Nanobody swaps against a LytR/AlgR family response regulator

The target is a LytR/AlgR family response regulator transcription factor from unclassified Zunongwangia, possibly a single domain of it.

Target sequence: MKLDDILYAESIKNYVVIHTEKEQLVTYNTLKKIQQSLPEENFIKIHKSYIVALNKIEKTDNFEVWINRKDLPLGDTYRTEFFKKINAKKL

Starting nanobody, numbered sequentially along the chain: QVQLQESGGGLVQAGGSLRLSCKASGIIFRNYATTWYRQAPGKERELVALITRLGVAATVDSVKGRFTISRDNVQNTVYLEMNNLKPEDTAVYYCNAYNTFTDDDYWGQGTQVTVSS

Structure prediction before any mutation:
Amino acid sequence: MKLDDILYAESIKNYVVIHTEKEQLVTYNTLKKIQQSLPEENFIKIHKSYIVALNKIEKTDNFEVWINRKDLPLGDTYRTEFFKKINAKKL
Amino acid sequence: QVQLQESGGGLVQAGGSLRLSCKASGIIFRNYATTWYRQAPGKERELVALITRLGVAATVDSVKGRFTISRDNVQNTVYLEMNNLKPEDTAVYYCNAYNTFTDDDYWGQGTQVTVSS
Repeated sequence: MKLDDILYAESIKNYVVIHTEKEQLVTYNTLKKIQQSLPEENFIKIHKSYIVALNKIEKTDNFEVWINRKDLPLGDTYRTEFFKKINAKKL
Repeated sequence: QVQLQESGGGLVQAGGSLRLSCKASGIIFRNYATTWYRQAPGKERELVALITRLGVAATVDSVKGRFTISRDNVQNTVYLEMNNLKPEDTAVYYCNAYNTFTDDDYWGQGTQVTVSS
């Protein structure tokens, strides 16, 4: 699996589904451990259950992040850090 | 109030096929992550296939290419199409619905699948 293909990771109970451009990979793992294996410059946690690839974001508002025509939730406690990172990249 | 009812299990020879169904009442599947788990004797329950709340299907590597999960929102039913069955697929198969936002977690009673060699 190539890092450039990863769109987002989603935790469902004791599993993480890694969504790529071609396929979905299911692993028995925690989102925390998956986050630790991903480059911080390229991936950010937006919700207790979602990590997204920054370069794959199509659009966002205060409540949602859109990737691959899917609206993913932007959790309240993640919002400030998310926009700080997004705005830094725009500069 | 909430019920998940599996059906379609049984005895099948290796190489054969089965289709499992899970019908829900009391919830609407499209709002949930809907999952098939299985548990063989003496082993821990394990995920086999799921459809996320966004409708994206995924399967674990051990059954990839052989099992297909699908959902019929009109019938409020999730299916697991199992092809090229092997003796190691023998297990009780459980339907699960999980809501990531509320942590609601509902289970069916399970259906036995037995694959003979």

Everything said here about structures and binding comes from computational prediction, not measurement.

1. Does swapping phenylalanine 101 to tyrosine and aspartate 103 to glutamate make the nanobody stick better? In its CDR3 loop, Phe101 rests on target His47 and Pro73, and Asp103 forms a salt bridge with target Lys48. No, predicted binding is worse, so the starting design remains the parent sequence. Glu103 keeps the bridge, but Tyr101 leaves His47, and binder Thr100 loses its backbone hydrogen bond to Lys48. The bulkier pair may unsettle the loop.

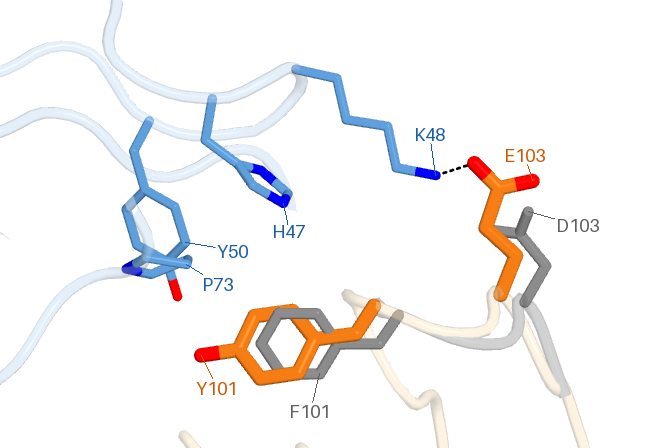
Phenylalanine 101 to tyrosine and aspartate 103 to glutamate near target His47, Lys48, Tyr50 and Pro73, with old side chains gray, new ones orange and target residues blue. In every panel, a dashed line is a polar contact in that particular model; the text goes by what most predictions agree on, which may be fewer bonds.

2. Would arginine 53 to serine with tyrosine 98 to tryptophan raise affinity, lower it or leave it alone? Arg53 in CDR2 grazes target Tyr50, Asp71 and Pro73, while Tyr98 in CDR3 lies against target Lys13. Predicted affinity falls sharply. No reliable bound arrangement emerges, so contacts cannot show which swap is responsible.

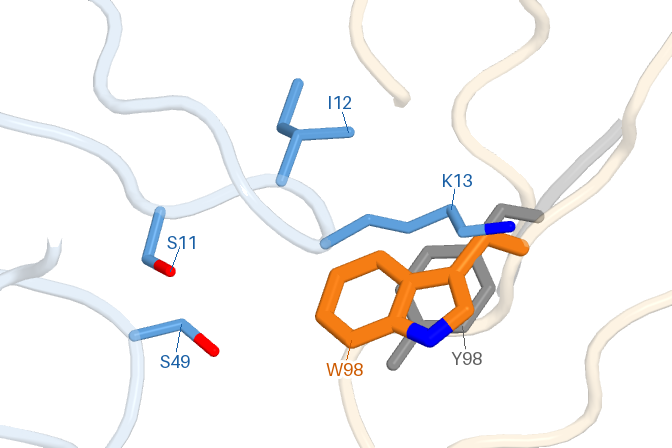
Tyrosine 98 to tryptophan, with target Ser11, Ile12, Lys13 and Ser49.

3. Is it true that threonine 52 to serine and phenylalanine 101 to serine would impair recognition? Thr52 in CDR2 sits against target Glu10, and Phe101 covers target His47 and Pro73. True, predicted recognition is badly impaired. Both serines only brush the target, and binder Asp105 stops packing against target Lys13. Smaller, more polar side chains probably leave too little surface buried.

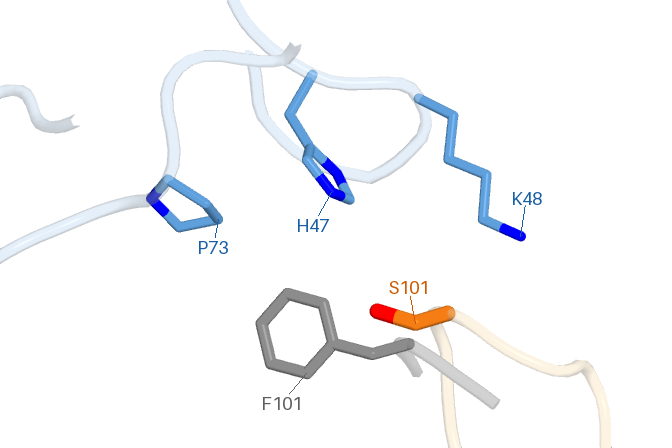
Phenylalanine 101 to serine, with target His47, Lys48 and Pro73.

4. Is binding diminished by leucine 50 to tyrosine with threonine 52 to serine? Leu50 in CDR2 meets the target's hydrophobic Ile12 and Val17, and Thr52 meets its Glu10. Yes, predicted binding is diminished. Tyr50 of the binder hydrogen bonds to Glu10 but gives up Val17, and Ser52 has no consistent contact. Binder Arg53 gains bonds to target Asp71, yet binder Ala33 and Tyr98 lose target Ile12 and Lys13, respectively. The new polar contacts apparently do not repay the lost packing.

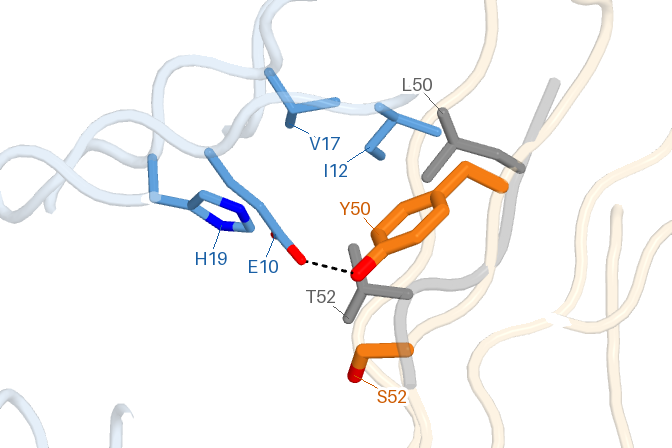
Leucine 50 to tyrosine and threonine 52 to serine, with target Glu10, Ile12, Val17 and His19.

5. Do tyrosine 98 to threonine and phenylalanine 101 to valine improve the grip? These CDR3 rings touch target Lys13 and the target's His47 and Pro73, respectively. No, predicted binding is much worse. Thr98 scarcely reaches Lys13, Val101 finds no steady partner, and binder Asp105 no longer packs on Lys13. Both replacements may be too short.

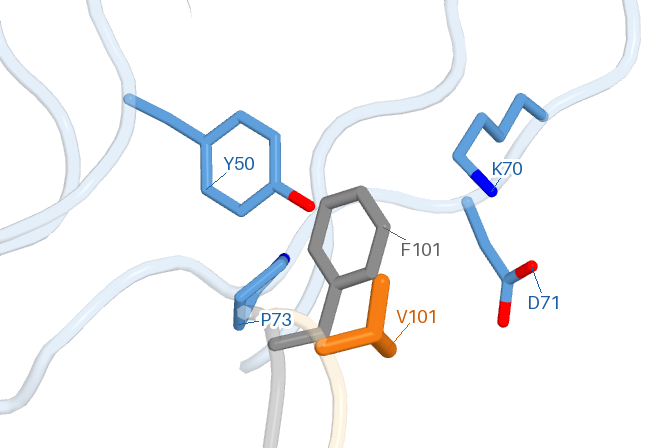
Phenylalanine 101 to valine, with target Tyr50, Lys70, Asp71 and Pro73 and the old binder laid onto the new pose.

6. How would you class alanine 33 to valine with tyrosine 98 to arginine: helpful, harmful or neutral? Ala33 in CDR1 touches target Ile12, next to the Lys13 that Tyr98 touches. The pair is predicted to be very harmful. The complex cannot be modelled with confidence. Arginine might repel Lys13 and valine might crowd Ile12, but both are guesses.

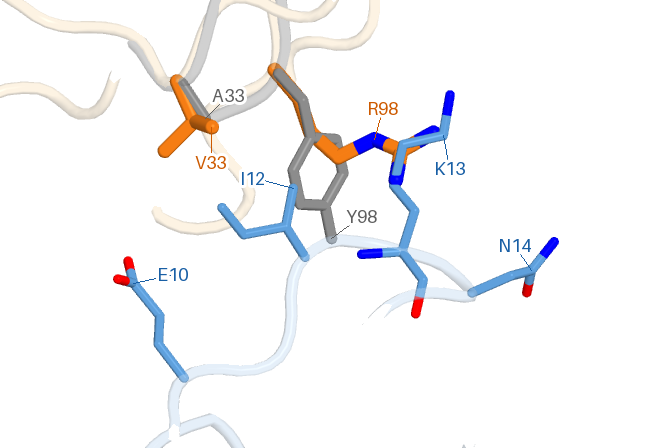
Tyrosine 98 to arginine and alanine 33 to valine, laid onto the earlier design's pose, with target Glu10, Ile12, Lys13 and Asn14.

7. Would recognition suffer from arginine 53 to serine and leucine 54 to arginine? Arg53 skims target Tyr50, Asp71 and Pro73, and its CDR2 neighbor Leu54 leans on target Lys70. Yes, predicted recognition suffers greatly. There is no dependable pose to explain it, though moving the positive charge one position along could set it against Lys70.

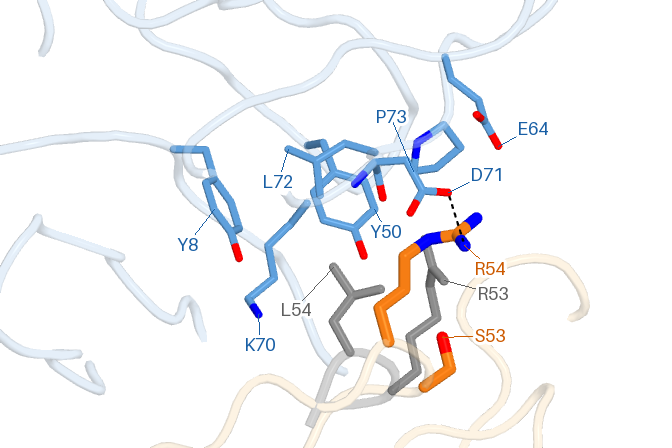
Leucine 54 to arginine and arginine 53 to serine, with target Tyr8, Tyr50, Glu64, Lys70, Asp71, Leu72 and Pro73.

8. Does binding weaken with threonine 52 to serine and threonine 100 to glutamine? Thr52 touches target Glu10, and Thr100 in CDR3 hydrogen bonds through its backbone to target Lys48. Yes, predicted binding weakens. Gln100 keeps that bond and reaches target Glu10, Ser11 and Ile12, but Ser52 makes only glancing contact. In the framework, Leu47 loses its backbone bond to target Tyr15, and Val60 leaves target Val26. Gains at one loop may come at the expense of the fit elsewhere.

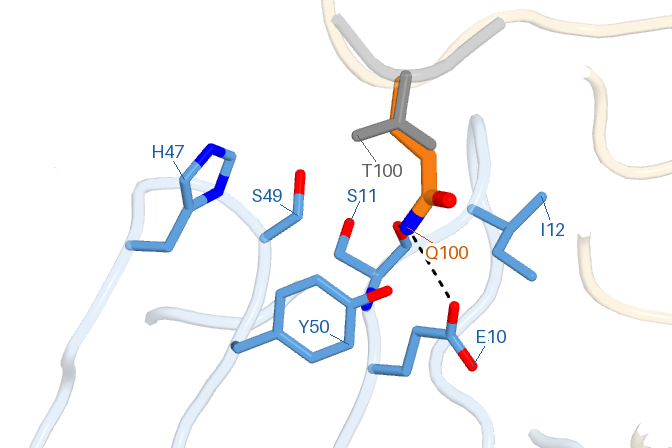
Threonine 100 to glutamine, with target Glu10, Ser11, Ile12, His47, Ser49 and Tyr50.

9. Does the nanobody hold on better with leucine 54 to proline and tyrosine 98 to phenylalanine? The old residues lie along target Lys70 and Lys13, respectively. No, predicted binding is far worse. Both new residues keep those partners, and only binder Thr100's backbone bond to target Lys48 disappears, so contacts explain little. Proline's rigid backbone or the missing tyrosine hydroxyl could matter.

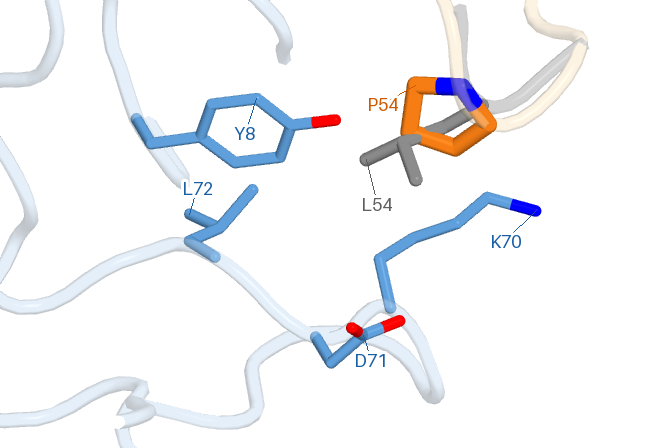
Leucine 54 to proline, with target Tyr8, Lys70, Asp71 and Leu72.

10. Are leucine 54 to glycine and threonine 59 to glutamate together a gain, a loss or neither for affinity? Leu54 rests on target Lys70, and Thr59 in CDR2 just grazes target Val26. They are a large predicted loss. The nanobody finds no convincing placement. Glycine has no side chain to offer Lys70, although the added charge at 59 could also be responsible.

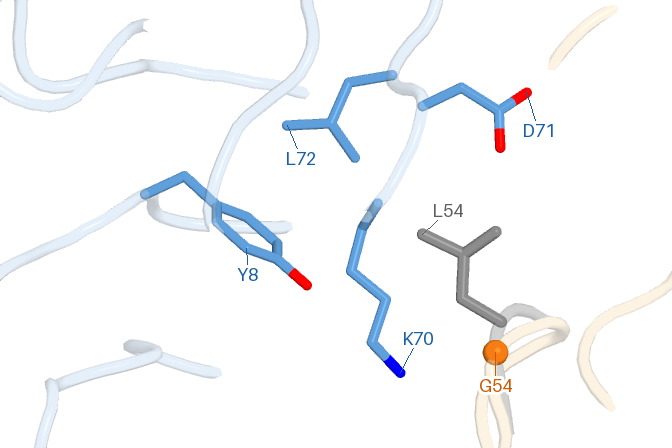
Leucine 54 to glycine, with target Tyr8, Lys70, Asp71 and Leu72.

11. Is it fair to say that leucine 54 to glutamate and alanine 58 to glycine would impair recognition? These CDR2 residues contact target Lys70 and Gln24, respectively. Yes, predicted recognition is severely impaired. No trustworthy pose is available to inspect. Glutamate might attract Lys70, but it could equally repel the adjacent Asp71, and glycine removes the methyl group beside Gln24.

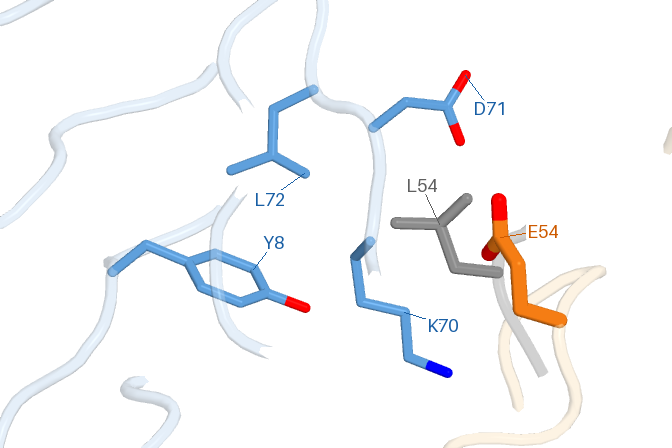
Leucine 54 to glutamate, laid onto the earlier design's pose, with target Tyr8, Lys70, Asp71 and Leu72.

12. Is binding reduced by phenylalanine 101 to tyrosine with aspartate 105 to serine? Phe101 covers target His47 and Pro73, while Asp105 in CDR3 packs against target Lys13 and forms a salt bridge with it. Yes, predicted binding is greatly reduced. Tyr101 keeps both partners, but Ser105 offers Lys13 only a hydrogen bond. Despite some new contacts elsewhere, the framework loses its bond to target Tyr15 and its packing on target Val26. The missing charge pair is a plausible cause.

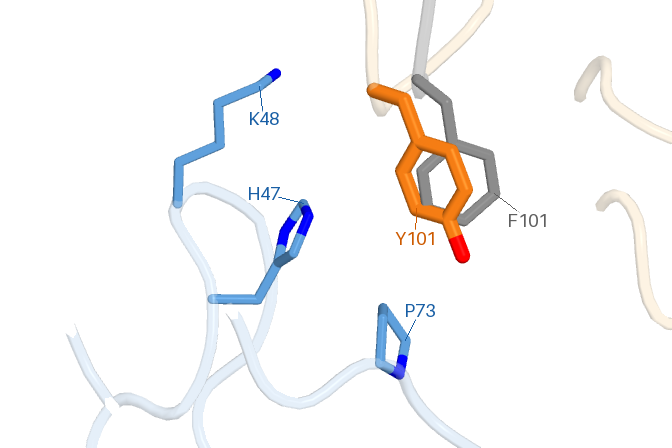
Phenylalanine 101 to tyrosine, with target His47, Lys48 and Pro73.

13. Do leucine 50 to phenylalanine and threonine 59 to serine tighten binding? Leu50 sits on target Ile12 and Val17, and Thr59 lightly touches target Val26. No, predicted binding is much weaker. Phe50 spreads onto target Tyr15 and Val26 as well, while Ser59 has no lasting contact. The pose shifts, pulling binder Leu47 off Tyr15 and binder Val56 off target His19. The ring probably needs more room than the original fit allows.

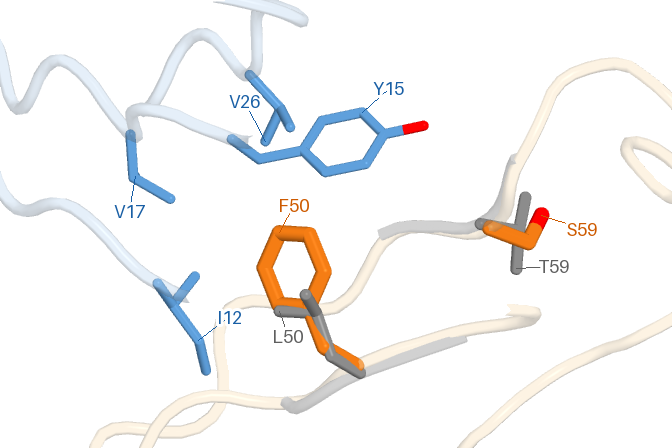
Leucine 50 to phenylalanine and threonine 59 to serine, with target Ile12, Tyr15, Val17 and Val26 and the old binder laid onto the new pose.

14. Should arginine 53 to lysine with aspartate 105 to alanine count as enhancing, reducing or neutral for affinity? Arg53 brushes target Tyr50, Asp71 and Pro73, and Asp105 pairs with target Lys13. The prediction is strongly affinity-reducing. The bound arrangement becomes uncertain. Alanine cannot form a salt bridge, which fits trial 12, but lysine may also be a poor substitute for arginine.

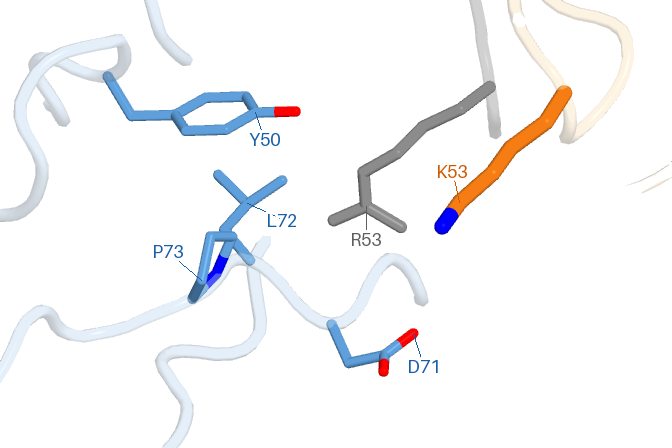
Arginine 53 to lysine, laid onto the earlier design's pose, with target Tyr50, Asp71, Leu72 and Pro73.

15. Is it true that leucine 54 to histidine and phenylalanine 101 to isoleucine would impair recognition? Leu54 leans on target Lys70, and Phe101 on target His47 and Pro73. Not true; predicted recognition improves, and both swaps enter the parent sequence. His54 still packs on Lys70 and adds hydrogen bonds to the side chain and backbone of target Asp71. Binder Arg53 also bonds to that backbone. Ile101 keeps only Pro73, and contacts with target Glu10 and Val26 lapse. Histidine's mix of packing and hydrogen bonding may be the advantage, though neither swap is tested alone.

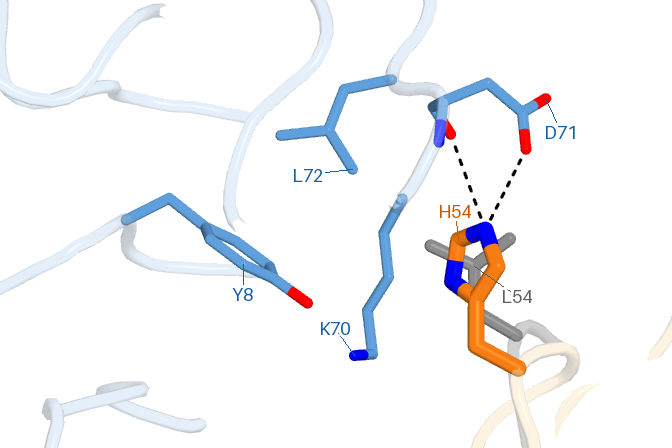
Leucine 54 to histidine, with target Tyr8, Lys70, Asp71 and Leu72.

16. Is binding diminished by alanine 58 to valine with threonine 100 to valine? In the new parent sequence, Ala58 hardly reaches target Gln24. Thr100 hydrogen bonds to target Tyr50 and, through its backbone, to target Lys48 and Ser49. No, predicted binding is enhanced, and both swaps are carried forward. Val58 packs against Gln24 and target Val26. Val100 keeps the backbone bonds and rests against Tyr50, while binder Thr52 regains target Glu10. Compact hydrophobic side chains seem to fill these spaces without disturbing the loops.

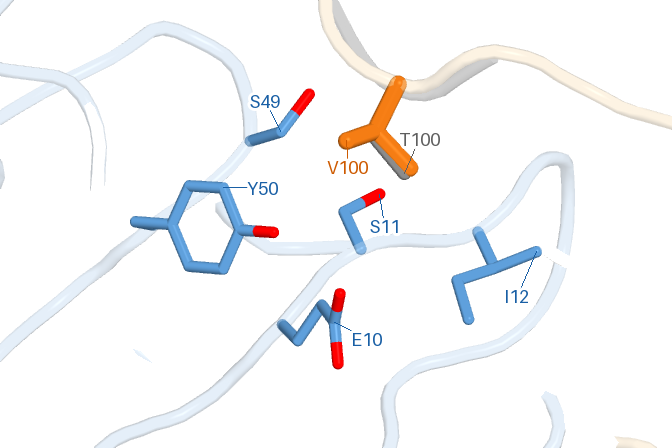
Threonine 100 to valine, with target Glu10, Ser11, Ile12, Ser49 and Tyr50.

17. Do alanine 57 to glutamate and isoleucine 101 to proline make the binder stick better? Ala57 in CDR2 grazes target Gln24, and Ile101 rests on target Pro73. No, predicted binding is worse, and the parent sequence from trial 16 stands. Glu57 adds no real contact and Pro101 has no steady one. Binder Val100 loses its bond to target Ser49 and its packing on target Tyr50, suggesting that proline distorts the loop.

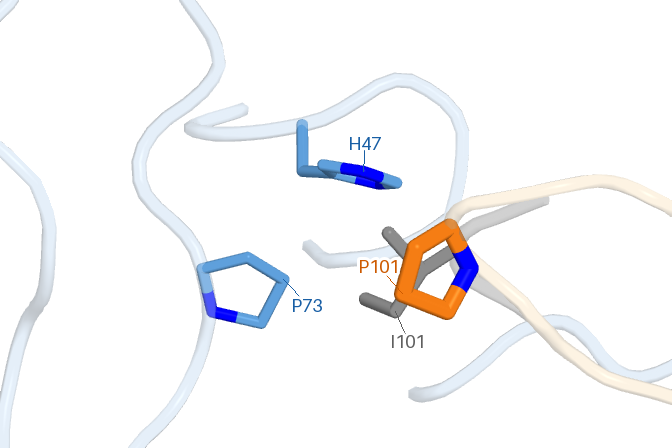
Isoleucine 101 to proline, with target His47 and Pro73.

18. Would leucine 50 to isoleucine with threonine 52 to isoleucine raise affinity, lower it or leave it steady? Leu50 spans target Ile12 and Val17, and Thr52 touches target Glu10. Predicted affinity drops. Ile50 loses Val17, and Ile52 only skims its neighbors. Binder Arg53 gains a salt bridge to target Asp71, but contacts with target His19, Ser49 and Tyr50 are lost. Shape seems to matter here beyond hydrophobicity.

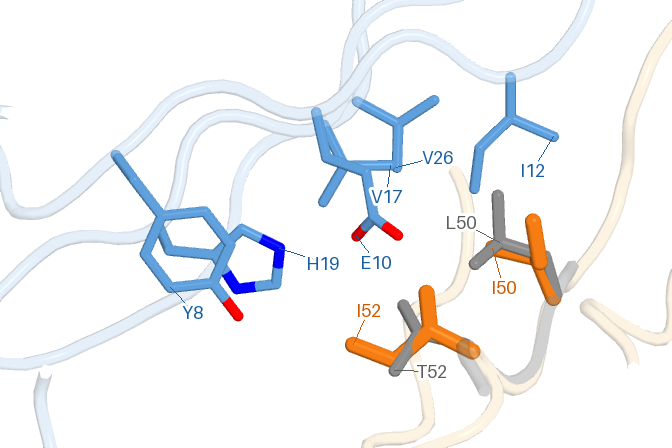
Threonine 52 to isoleucine and leucine 50 to isoleucine, with target Tyr8, Glu10, Ile12, Val17, His19 and Val26.

19. Would alanine 33 to aspartate and valine 56 to asparagine harm recognition? Ala33 touches target Ile12, and Val56 in CDR2 lies against target His19 and Gln24. Yes, predicted recognition is badly harmed. Asn56 keeps both partners, but Asp33 puts a negative charge close to target Glu10. Binder Thr52 loses Glu10, Tyr98 loses Ile12, and Leu47 loses target Val26. Repulsion is a likely contributor.

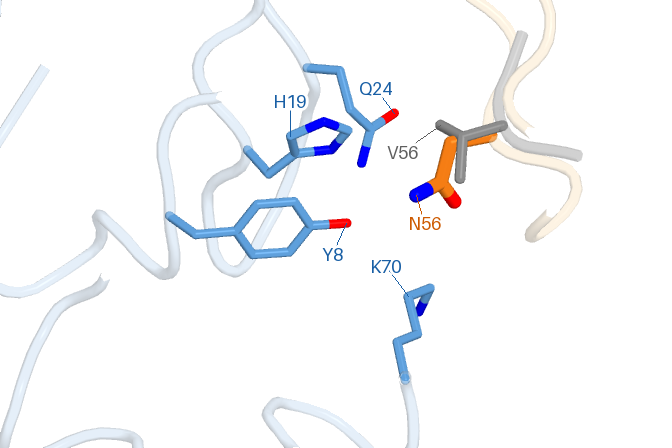
Valine 56 to asparagine, with target Tyr8, His19, Gln24 and Lys70.

The best design overall comes from trial 16 and carries leucine 54 to histidine, alanine 58 to valine, threonine 100 to valine and phenylalanine 101 to isoleucine. It is predicted to bind far better than the start, with a confidently modelled interface.

Final sequence: QVQLQESGGGLVQAGGSLRLSCKASGIIFRNYATTWYRQAPGKERELVALITRHGVAVTVDSVKGRFTISRDNVQNTVYLEMNNLKPEDTAVYYCNAYNVITDDDYWGQGTQVTVSS

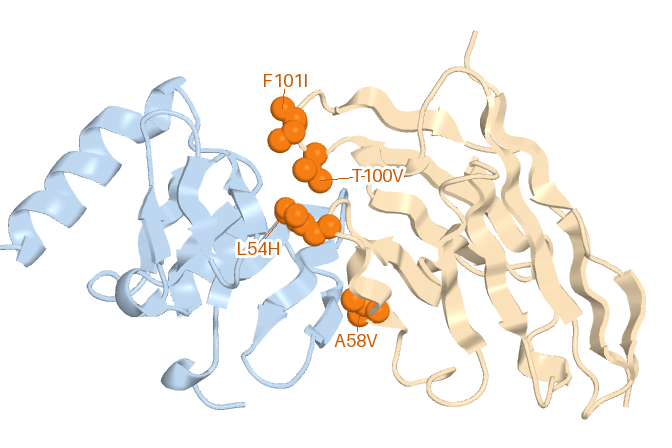
The whole final complex, with the target pale blue, the binder pale orange and side chains that differ from the start as orange spheres.

What does this target want from a binder? Because every swap comes paired with another, preferences at single positions remain inferences. Against the target's strands, the predictions favor closely fitting, mostly hydrophobic side chains: Ala33 and Leu50 on Ile12, Thr52 on Glu10, Val56 on His19 and Gln24, and Val58 on Gln24 and Val26. Framework Leu47 adds packing and a backbone bond at target Tyr15.

Around target Lys70 and Asp71, they favor Arg53 and His54, which supply hydrogen bonds while the histidine also packs. In CDR3, they favor Tyr98 against target Ile12 and Lys13, Val100 against target Tyr50 with its backbone bonded to Lys48 and Ser49, and Ile101 on target Pro73. The acidic Asp103 and Asp105 pair with target Lys48 and Lys13.

The predictions argue against aromatic rings at binder position 50, serine at 52, replacing Arg53 or Tyr98, proline at 54 or 101, a negative charge at 33, and removing the charge at 105. New contacts tend to accompany better predicted binding when the existing fit largely survives, especially the backbone bonds to target Tyr15, Lys48 and Ser49.